# Tuning a nanobody against the repressor YtrA

The chemical problem at this site is to cover exposed hydrophobic side chains without leaving the polar groups around them short of partners. The target is YtrA, an HTH-type transcriptional repressor from Actinomycetes, and the surface in question mixes valines with charged residues and loop backbone. All structures here, and every gain, loss or tie, are computational estimates rather than measurements.

Target sequence: MDPEPGYRIDPGSATPPYEQLRAEIVRRAVDGELSVGARLPTVRALAEQAGVAVNTVARAYRELEGDGVIETRGRAGSFVAAQDDVPASLRAAAVAYAGLAGRLGVPAAEARRVVDEALAAGQPTGRPSGRPTGRPTGRPTG

Starting nanobody: DVQLQASGGGSVQAGGSLRLSCVASQNIFSFFFMGWYRQVPGSQRERVALIFRRYIGYAGSVEGRFTISRDNAKNSIYLQMNNLKPEDSAVYYCRASSRSDYWGQGTQVTVSS

Structure prediction before any mutation:
Amino acid sequence: MDPEPGYRIDPGSATPPYEQLRAEIVRRAVDGELSVGARLPTVRALAEQAGVAVNTVARAYRELEGDGVIETRGRAGSFVAAQDDVPASLRAAAVAYAGLAGRLGVPAAEARRVVDEALAAGQPTGRPSGRPTGRPTGRPTG
Amino acid sequence: DVQLQASGGGSVQAGGSLRLSCVASQNIFSFFFMGWYRQVPGSQRERVALIFRRYIGYAGSVEGRFTISRDNAKNSIYLQMNNLKPEDSAVYYCRASSRSDYWGQGTQVTVSS
């Protein structure tokens, strides 16, 4: 477990302590001091470190979770939300697709085209995908 | 590979308003911290405003005067800057931050006294 960073509360600030904690957690996440998916201190540990009531930290965490900045994983604790919110099942499907394309010897560009066609199938434009755009007036002259 | 295009800078008198726009090449706003930063020559970049999902935050020096907003349909964030002051003069940059970090080109804001 990494040493906890020093969280400081300015008691002279007009900003309530729970909001000061909220803003600092966001700042660290944006600045890379808290990595994507990083584990936050426990509510009790942070309260002790910052010199505030447990409920102050609990409120900050609850609001960050409500904002989508952190996620709680039960007994495992609270974590900075993964900014790559691609569902695990979608990521797993993409990996499986890439593996299939590799086994079949399909070049990556063609594999992408096949996915593009599948995604376009729900596009009610009246035109089938797969035709070049039809601006060959930009016809290359070498 | 995300490309960000910032625009809307210009010159105004103190007390005036400007609106900056930043268009992303992809819909990334659910997955990235989006924000506006500014830089005066010889100084470090300063975060001005940040938006991520339901979170919005501002630097104290601009709170109450600047408003960040988002239009997901246009893949855009905006910075409405009201009651501008000469100290707001800077190059403004938009940023998208997650595991990757993307910056737009700057747009100059100049506020005359």

Numbering is sequential along each chain. Each step is compared with the reference, meaning the best design so far.

## Step 1: F31Y/R54K

Binder Phe31 in CDR1 rests against target Asp84 and Asp85. Arg54 in CDR2 hydrogen bonds to the backbones of target Gly66 and Asp67. With both changes, computed binding goes down. The variant has no reliable pose, so the contacts cannot explain the loss.

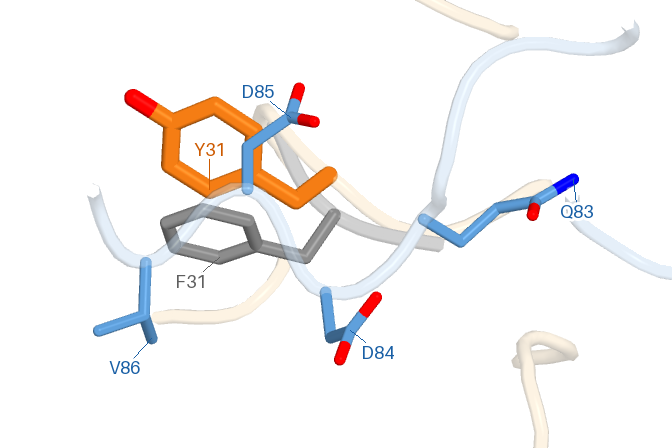
F31Y overlaid on the earlier pose near target Asp84 and Asp85, with the old side chain gray, the new one orange and target residues blue. Only one of the repeated predictions is pictured each time, with dashes for its possible hydrogen bonds; the description keeps to bonds found in a majority of the models.

## Step 2: R53Y/R99S

Binder Arg53 in CDR2 hydrogen bonds to the backbone of target Gly68, while Arg99 in CDR3 lies against target Val36. This variant is expected to be a much weaker binder. Its placement is uncertain, and either change could be responsible.

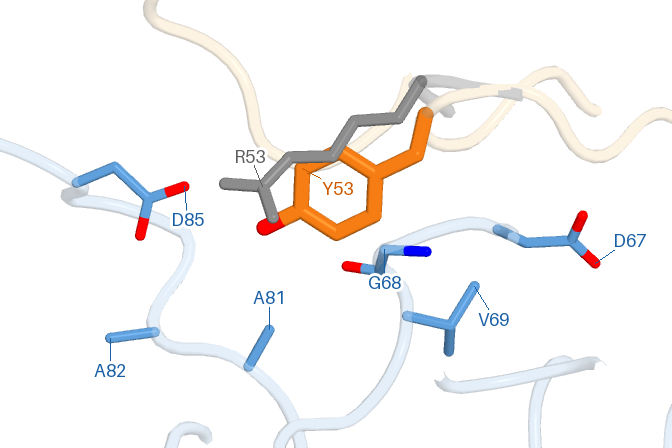
R53Y overlaid on the earlier pose beside target Asp67, Gly68 and Val69.

## Step 3: Y55E/R95F

Binder Tyr55 in CDR2 covers target Val26, Asp67 and Val69, and Arg95 in CDR3 grazes target Val30 and Asp31. The pair is predicted to be strongly deleterious. No dependable pose emerges, though a carboxylate plausibly fits poorly among valines and an aspartate.

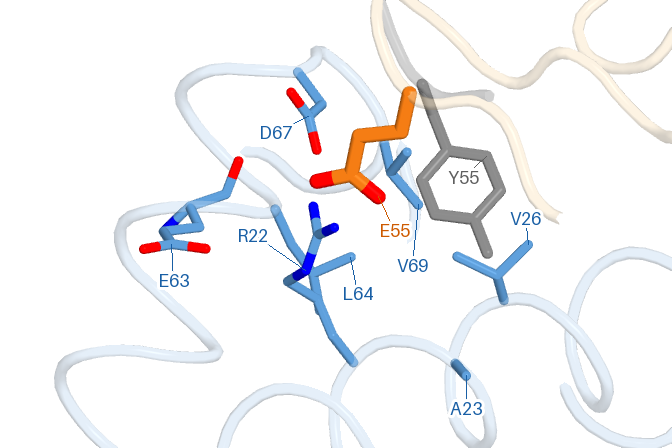
Y55E overlaid on the earlier pose among target Val26, Asp67 and Val69.

## Step 4: L50I/R53G

In CDR2, binder Leu50 contacts target Val30, and Arg53 holds the backbone of target Gly68. Computed binding goes up sharply, making this the new reference.

Ile50 stays on target Val30, while Gly53 only brushes target Asp67. The nanobody shifts: its Phe32 gains target Val36 and Ala82, and its Phe29 reaches target Val86. Meanwhile binder Phe31 leaves target Asp84 and Asp85, and Phe33 leaves target Ala29. Better hydrophobic packing may explain the gain, but neither change is isolated.

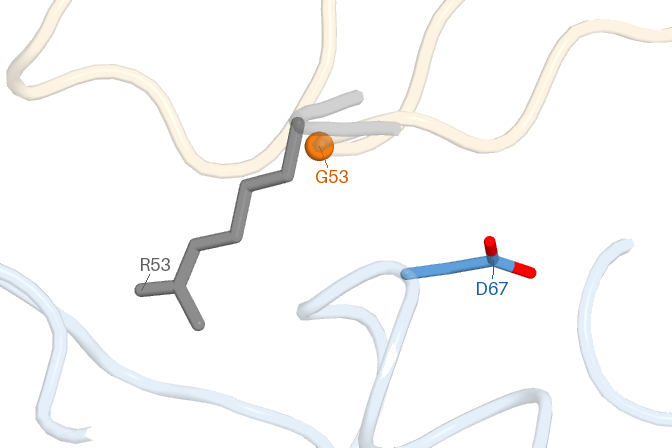
R53G near target Asp67, with the old binder overlaid on the new pose.

## Step 5: F32Y/R54I

Binder Phe32 in CDR1 sits against target Val36, Ala82 and Gln83, and Arg54 pairs backbone to backbone with target Asp67. These changes are expected to reduce affinity greatly. Without a trustworthy pose, the cause stays open.

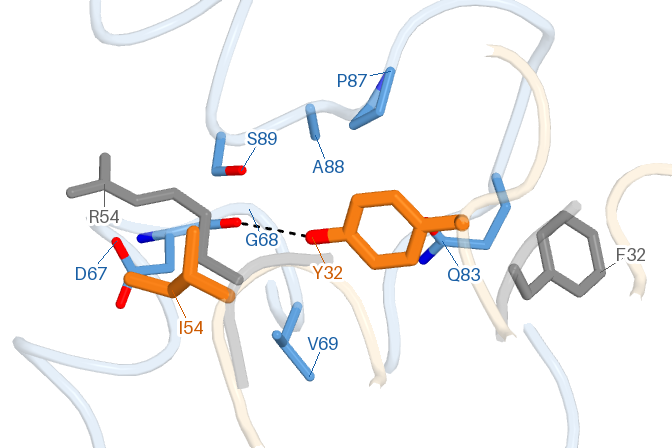
F32Y/R54I with target Asp67, Val69 and Gln83.

## Step 6: F33W/R95K

Both binder residues meet target Val30: Phe33 in CDR1 by packing, and Arg95 through a hydrogen bond to its backbone. Computed binding drops steeply. Trp33 keeps its contact, but the pose moves and Lys95 finds no lasting partner. The larger ring and the lost hydrogen bond may both contribute.

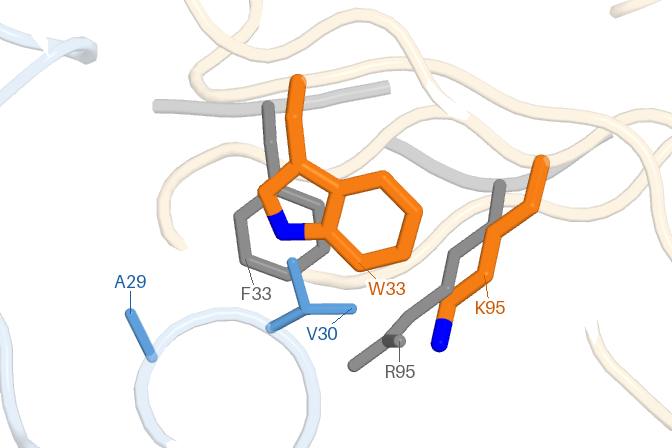
F33W/R95K beside target Ala29 and Val30.

## Step 7: F29N/G57M

Binder Phe29 in CDR1 leans on target Val86 and Pro87, whereas Gly57 in CDR2 has no consistent contact. The result is expected to be a stronger binder and becomes the reference.

Asn29 merely skims target Gln83, but Met57 lies along target Ala23, Val26 and Arg27. The pose adjusts, and binder Arg54 regains its bond to the backbone of target Gly66. Methionine's flexible, nonpolar chain plausibly covers helix surface that glycine leaves bare, although F29N may share the credit.

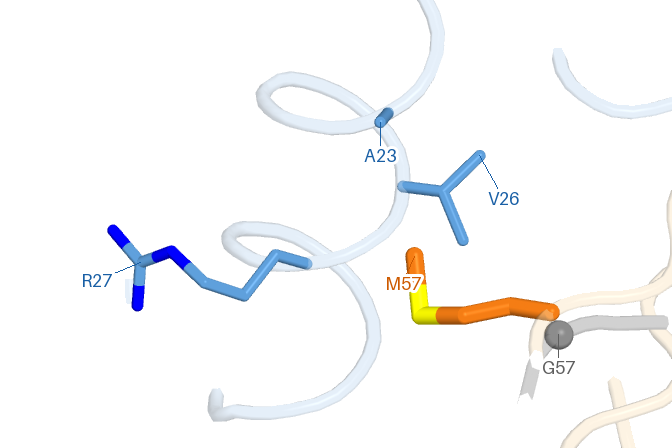
G57M against target Ala23, Val26 and Arg27.

## Step 8: F52Y/Y55H

In CDR2, binder Phe52 contacts target Val69, and Tyr55 spans target Arg22, Val26 and Asp67. A large fall in computed binding follows. Tyr52 ends up on target Val26, and His55 retains only target Arg22. In the shifted pose, binder Phe32 loses target Ala82 and Met57 loses target Ala23. More polar rings probably cover the valines less well.

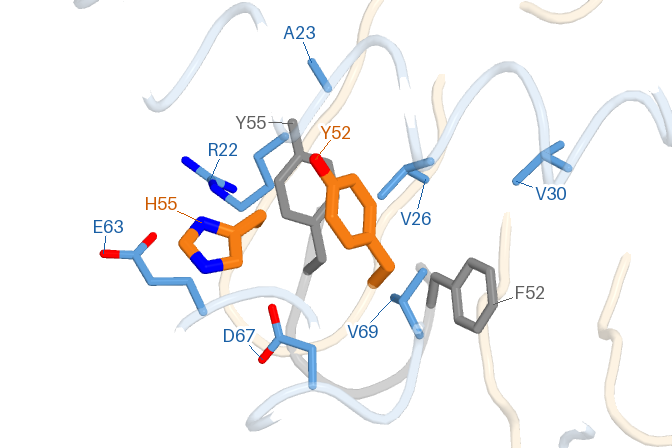
F52Y/Y55H among target Arg22, Val26, Asp67 and Val69.

## Step 9: F52M/M57E

Binder Phe52 rests on target Val69, and Met57 on target Ala23, Val26 and Arg27. Together the changes are predicted to be highly deleterious. Met52 keeps its partner, but Glu57 hardly reaches target Val26. Binder Tyr55 loses target Arg22, while Phe32 picks up target Ala29. Despite the nearby target Arg27, this stretch of helix seems to prefer nonpolar cover, though losing the ring at 52 may also matter.

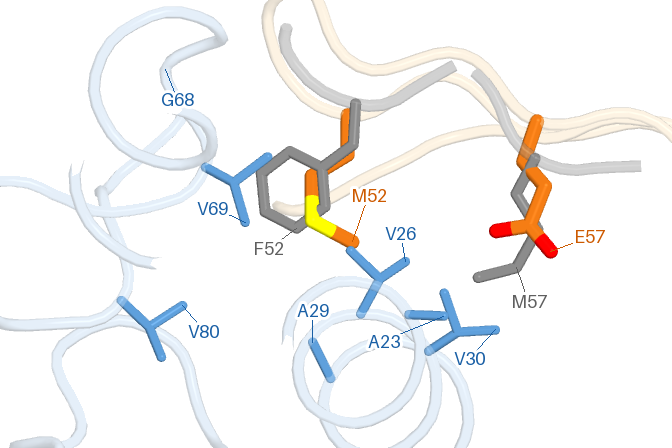
F52M/M57E near target Ala23, Val26 and Val69.

## Step 10: S30N/G53R

Binder Ser30 in CDR1 and Gly53 lightly touch target Gln83 and Asp67, respectively. The combination is predicted to be neutral, so the reference stays. Asn30 grazes target Gln83 and Asp85, while Arg53 contacts target Gly68 and hydrogen bonds to Gln83. Exposed polar contacts may only replace bonds to water. The tie also cautions against crediting step 4 simply to removing arginine.

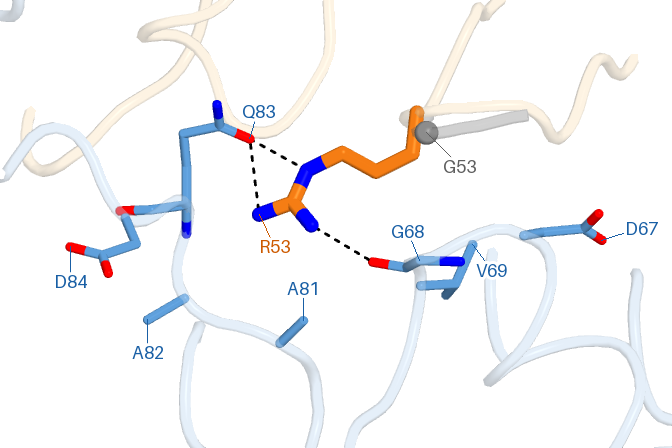
G53R beside target Gly68 and Gln83.

## Step 11: I50L/Y55R

Binder Ile50 touches target Val30, and Tyr55 lies across target Arg22, Val26 and Asp67. The variant is expected to bind far more weakly and cannot be placed reliably. Arginine may be a poor substitute for a ring next to target Arg22, but the return to leucine could also cost something.

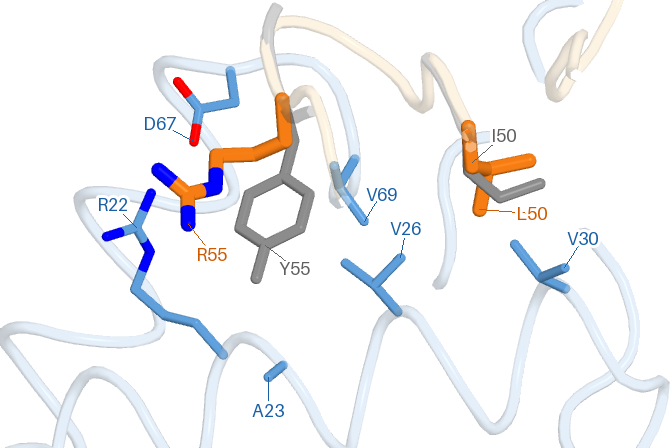
I50L/Y55R overlaid on the earlier pose near target Arg22, Val26 and Val30.

## Step 12: F32N

Binder Phe32 contacts target Val36, Ala82 and Gln83. This single change is expected to enhance affinity and is carried forward. Asn32 still touches target Val36 and Gln83, and adds a hydrogen bond to the backbone of target Ala81. A compact amide likely suits this loop because it satisfies a backbone group that a phenyl ring cannot.

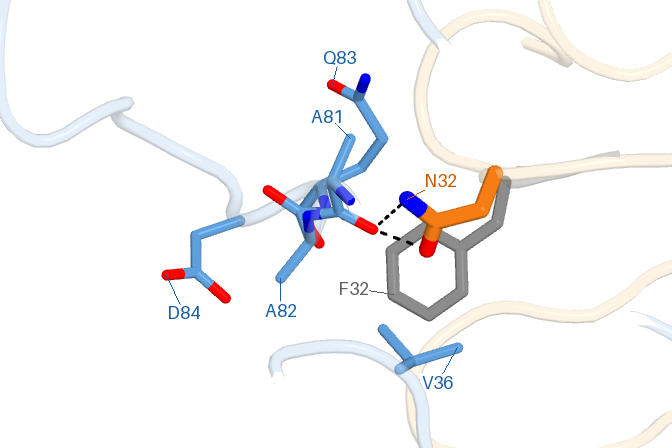
F32N with target Val36, Ala81 and Gln83.

## Step 13: I50Q/R99S

Binder Ile50 sits on target Val30, while Arg99 now has no regular partner. Computed binding goes down heavily, and no convincing pose remains. Putting a polar amide against valine is a plausible cause, but R99S appears in both this loss and step 2, so it cannot be assumed harmless.

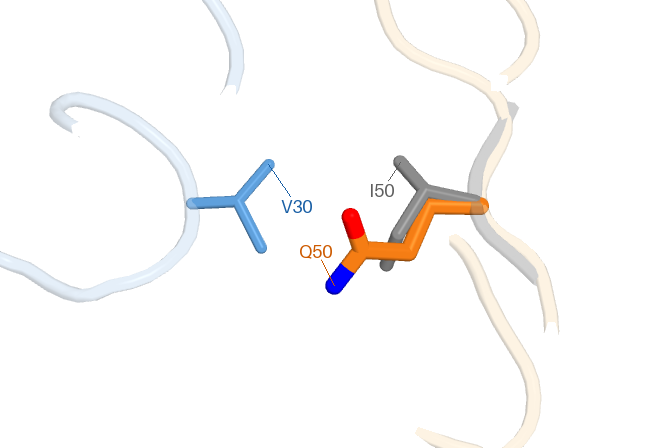
I50Q overlaid on the earlier pose beside target Val30.

## Step 14: R95V

Binder Arg95 hydrogen bonds to the backbone of target Val30. Replacing it is predicted to be deleterious. Val95 makes no stable contact with the target. Since this is the only change, the loss suggests that arginine's reach and hydrogen bonding matter, consistent with lysine's missing contact in step 6.

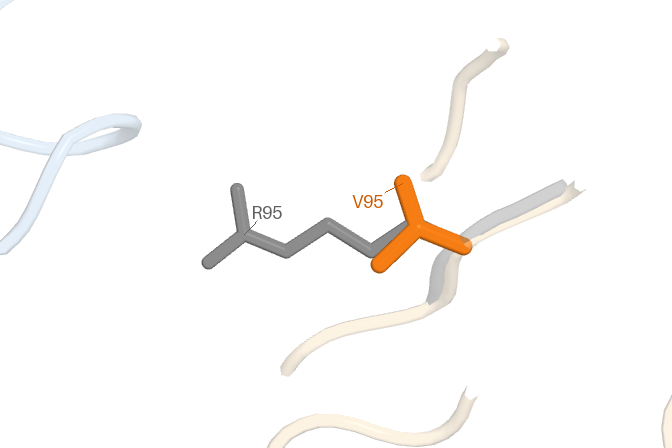
R95V with the old binder overlaid on the new pose and no target residue close enough to draw.

## Step 15: R54G

Binder Arg54 lies against target Asp67, and their backbones share a hydrogen bond. Computed binding is essentially unchanged, and the reference is kept. Gly54 preserves the backbone bond, so the main chain probably does the useful work here.

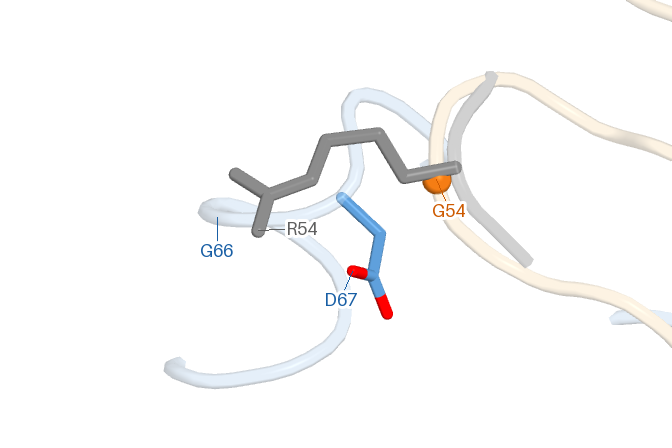
R54G beside target Gly66 and Asp67.

## The resulting design

The best design is the one from step 12, carrying F29N/F32N/L50I/R53G/G57M. It is expected to be a much stronger binder than the start, and its interface is modelled with confidence.

Final nanobody: DVQLQASGGGSVQAGGSLRLSCVASQNINSFNFMGWYRQVPGSQRERVAIIFGRYIMYAGSVEGRFTISRDNAKNSIYLQMNNLKPEDSAVYYCRASSRSDYWGQGTQVTVSS

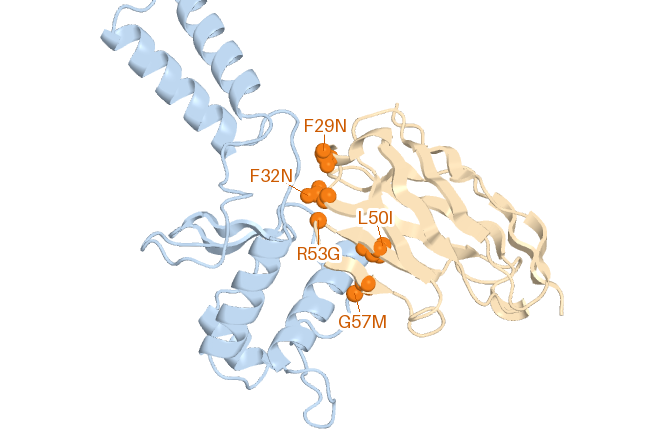
The final complex, with the target pale blue, the binder pale orange and side chains that differ from the start as orange spheres.

## What this target wants from a binder

The predictions favor a nonpolar center: binder Phe33 and Ile50 on target Val30, Phe52 on target Val69, and Met57 along target Ala23, Val26 and Arg27. Binder Tyr55 adds a ring over target Arg22, Val26 and Asp67, plus a hydrogen bond to target Glu19. These preferences rest on paired changes, so individual contributions remain uncertain.

Around that center, the models favor polar groups that reach target backbone: a small amide at binder position 32 for Ala81, and a long arginine at 95 for Val30. Binder position 54 bonds to target Asp67 through its main chain and tolerates glycine. Framework Arg47 forms a salt bridge with target Asp31 in both the starting and final designs, although its contribution is untested.

The predictions argue against charged or more polar replacements at binder positions 50, 52, 55 and 57, and against shortening Arg95. Extra polar contacts from positions 30 and 53 bring no computed benefit together.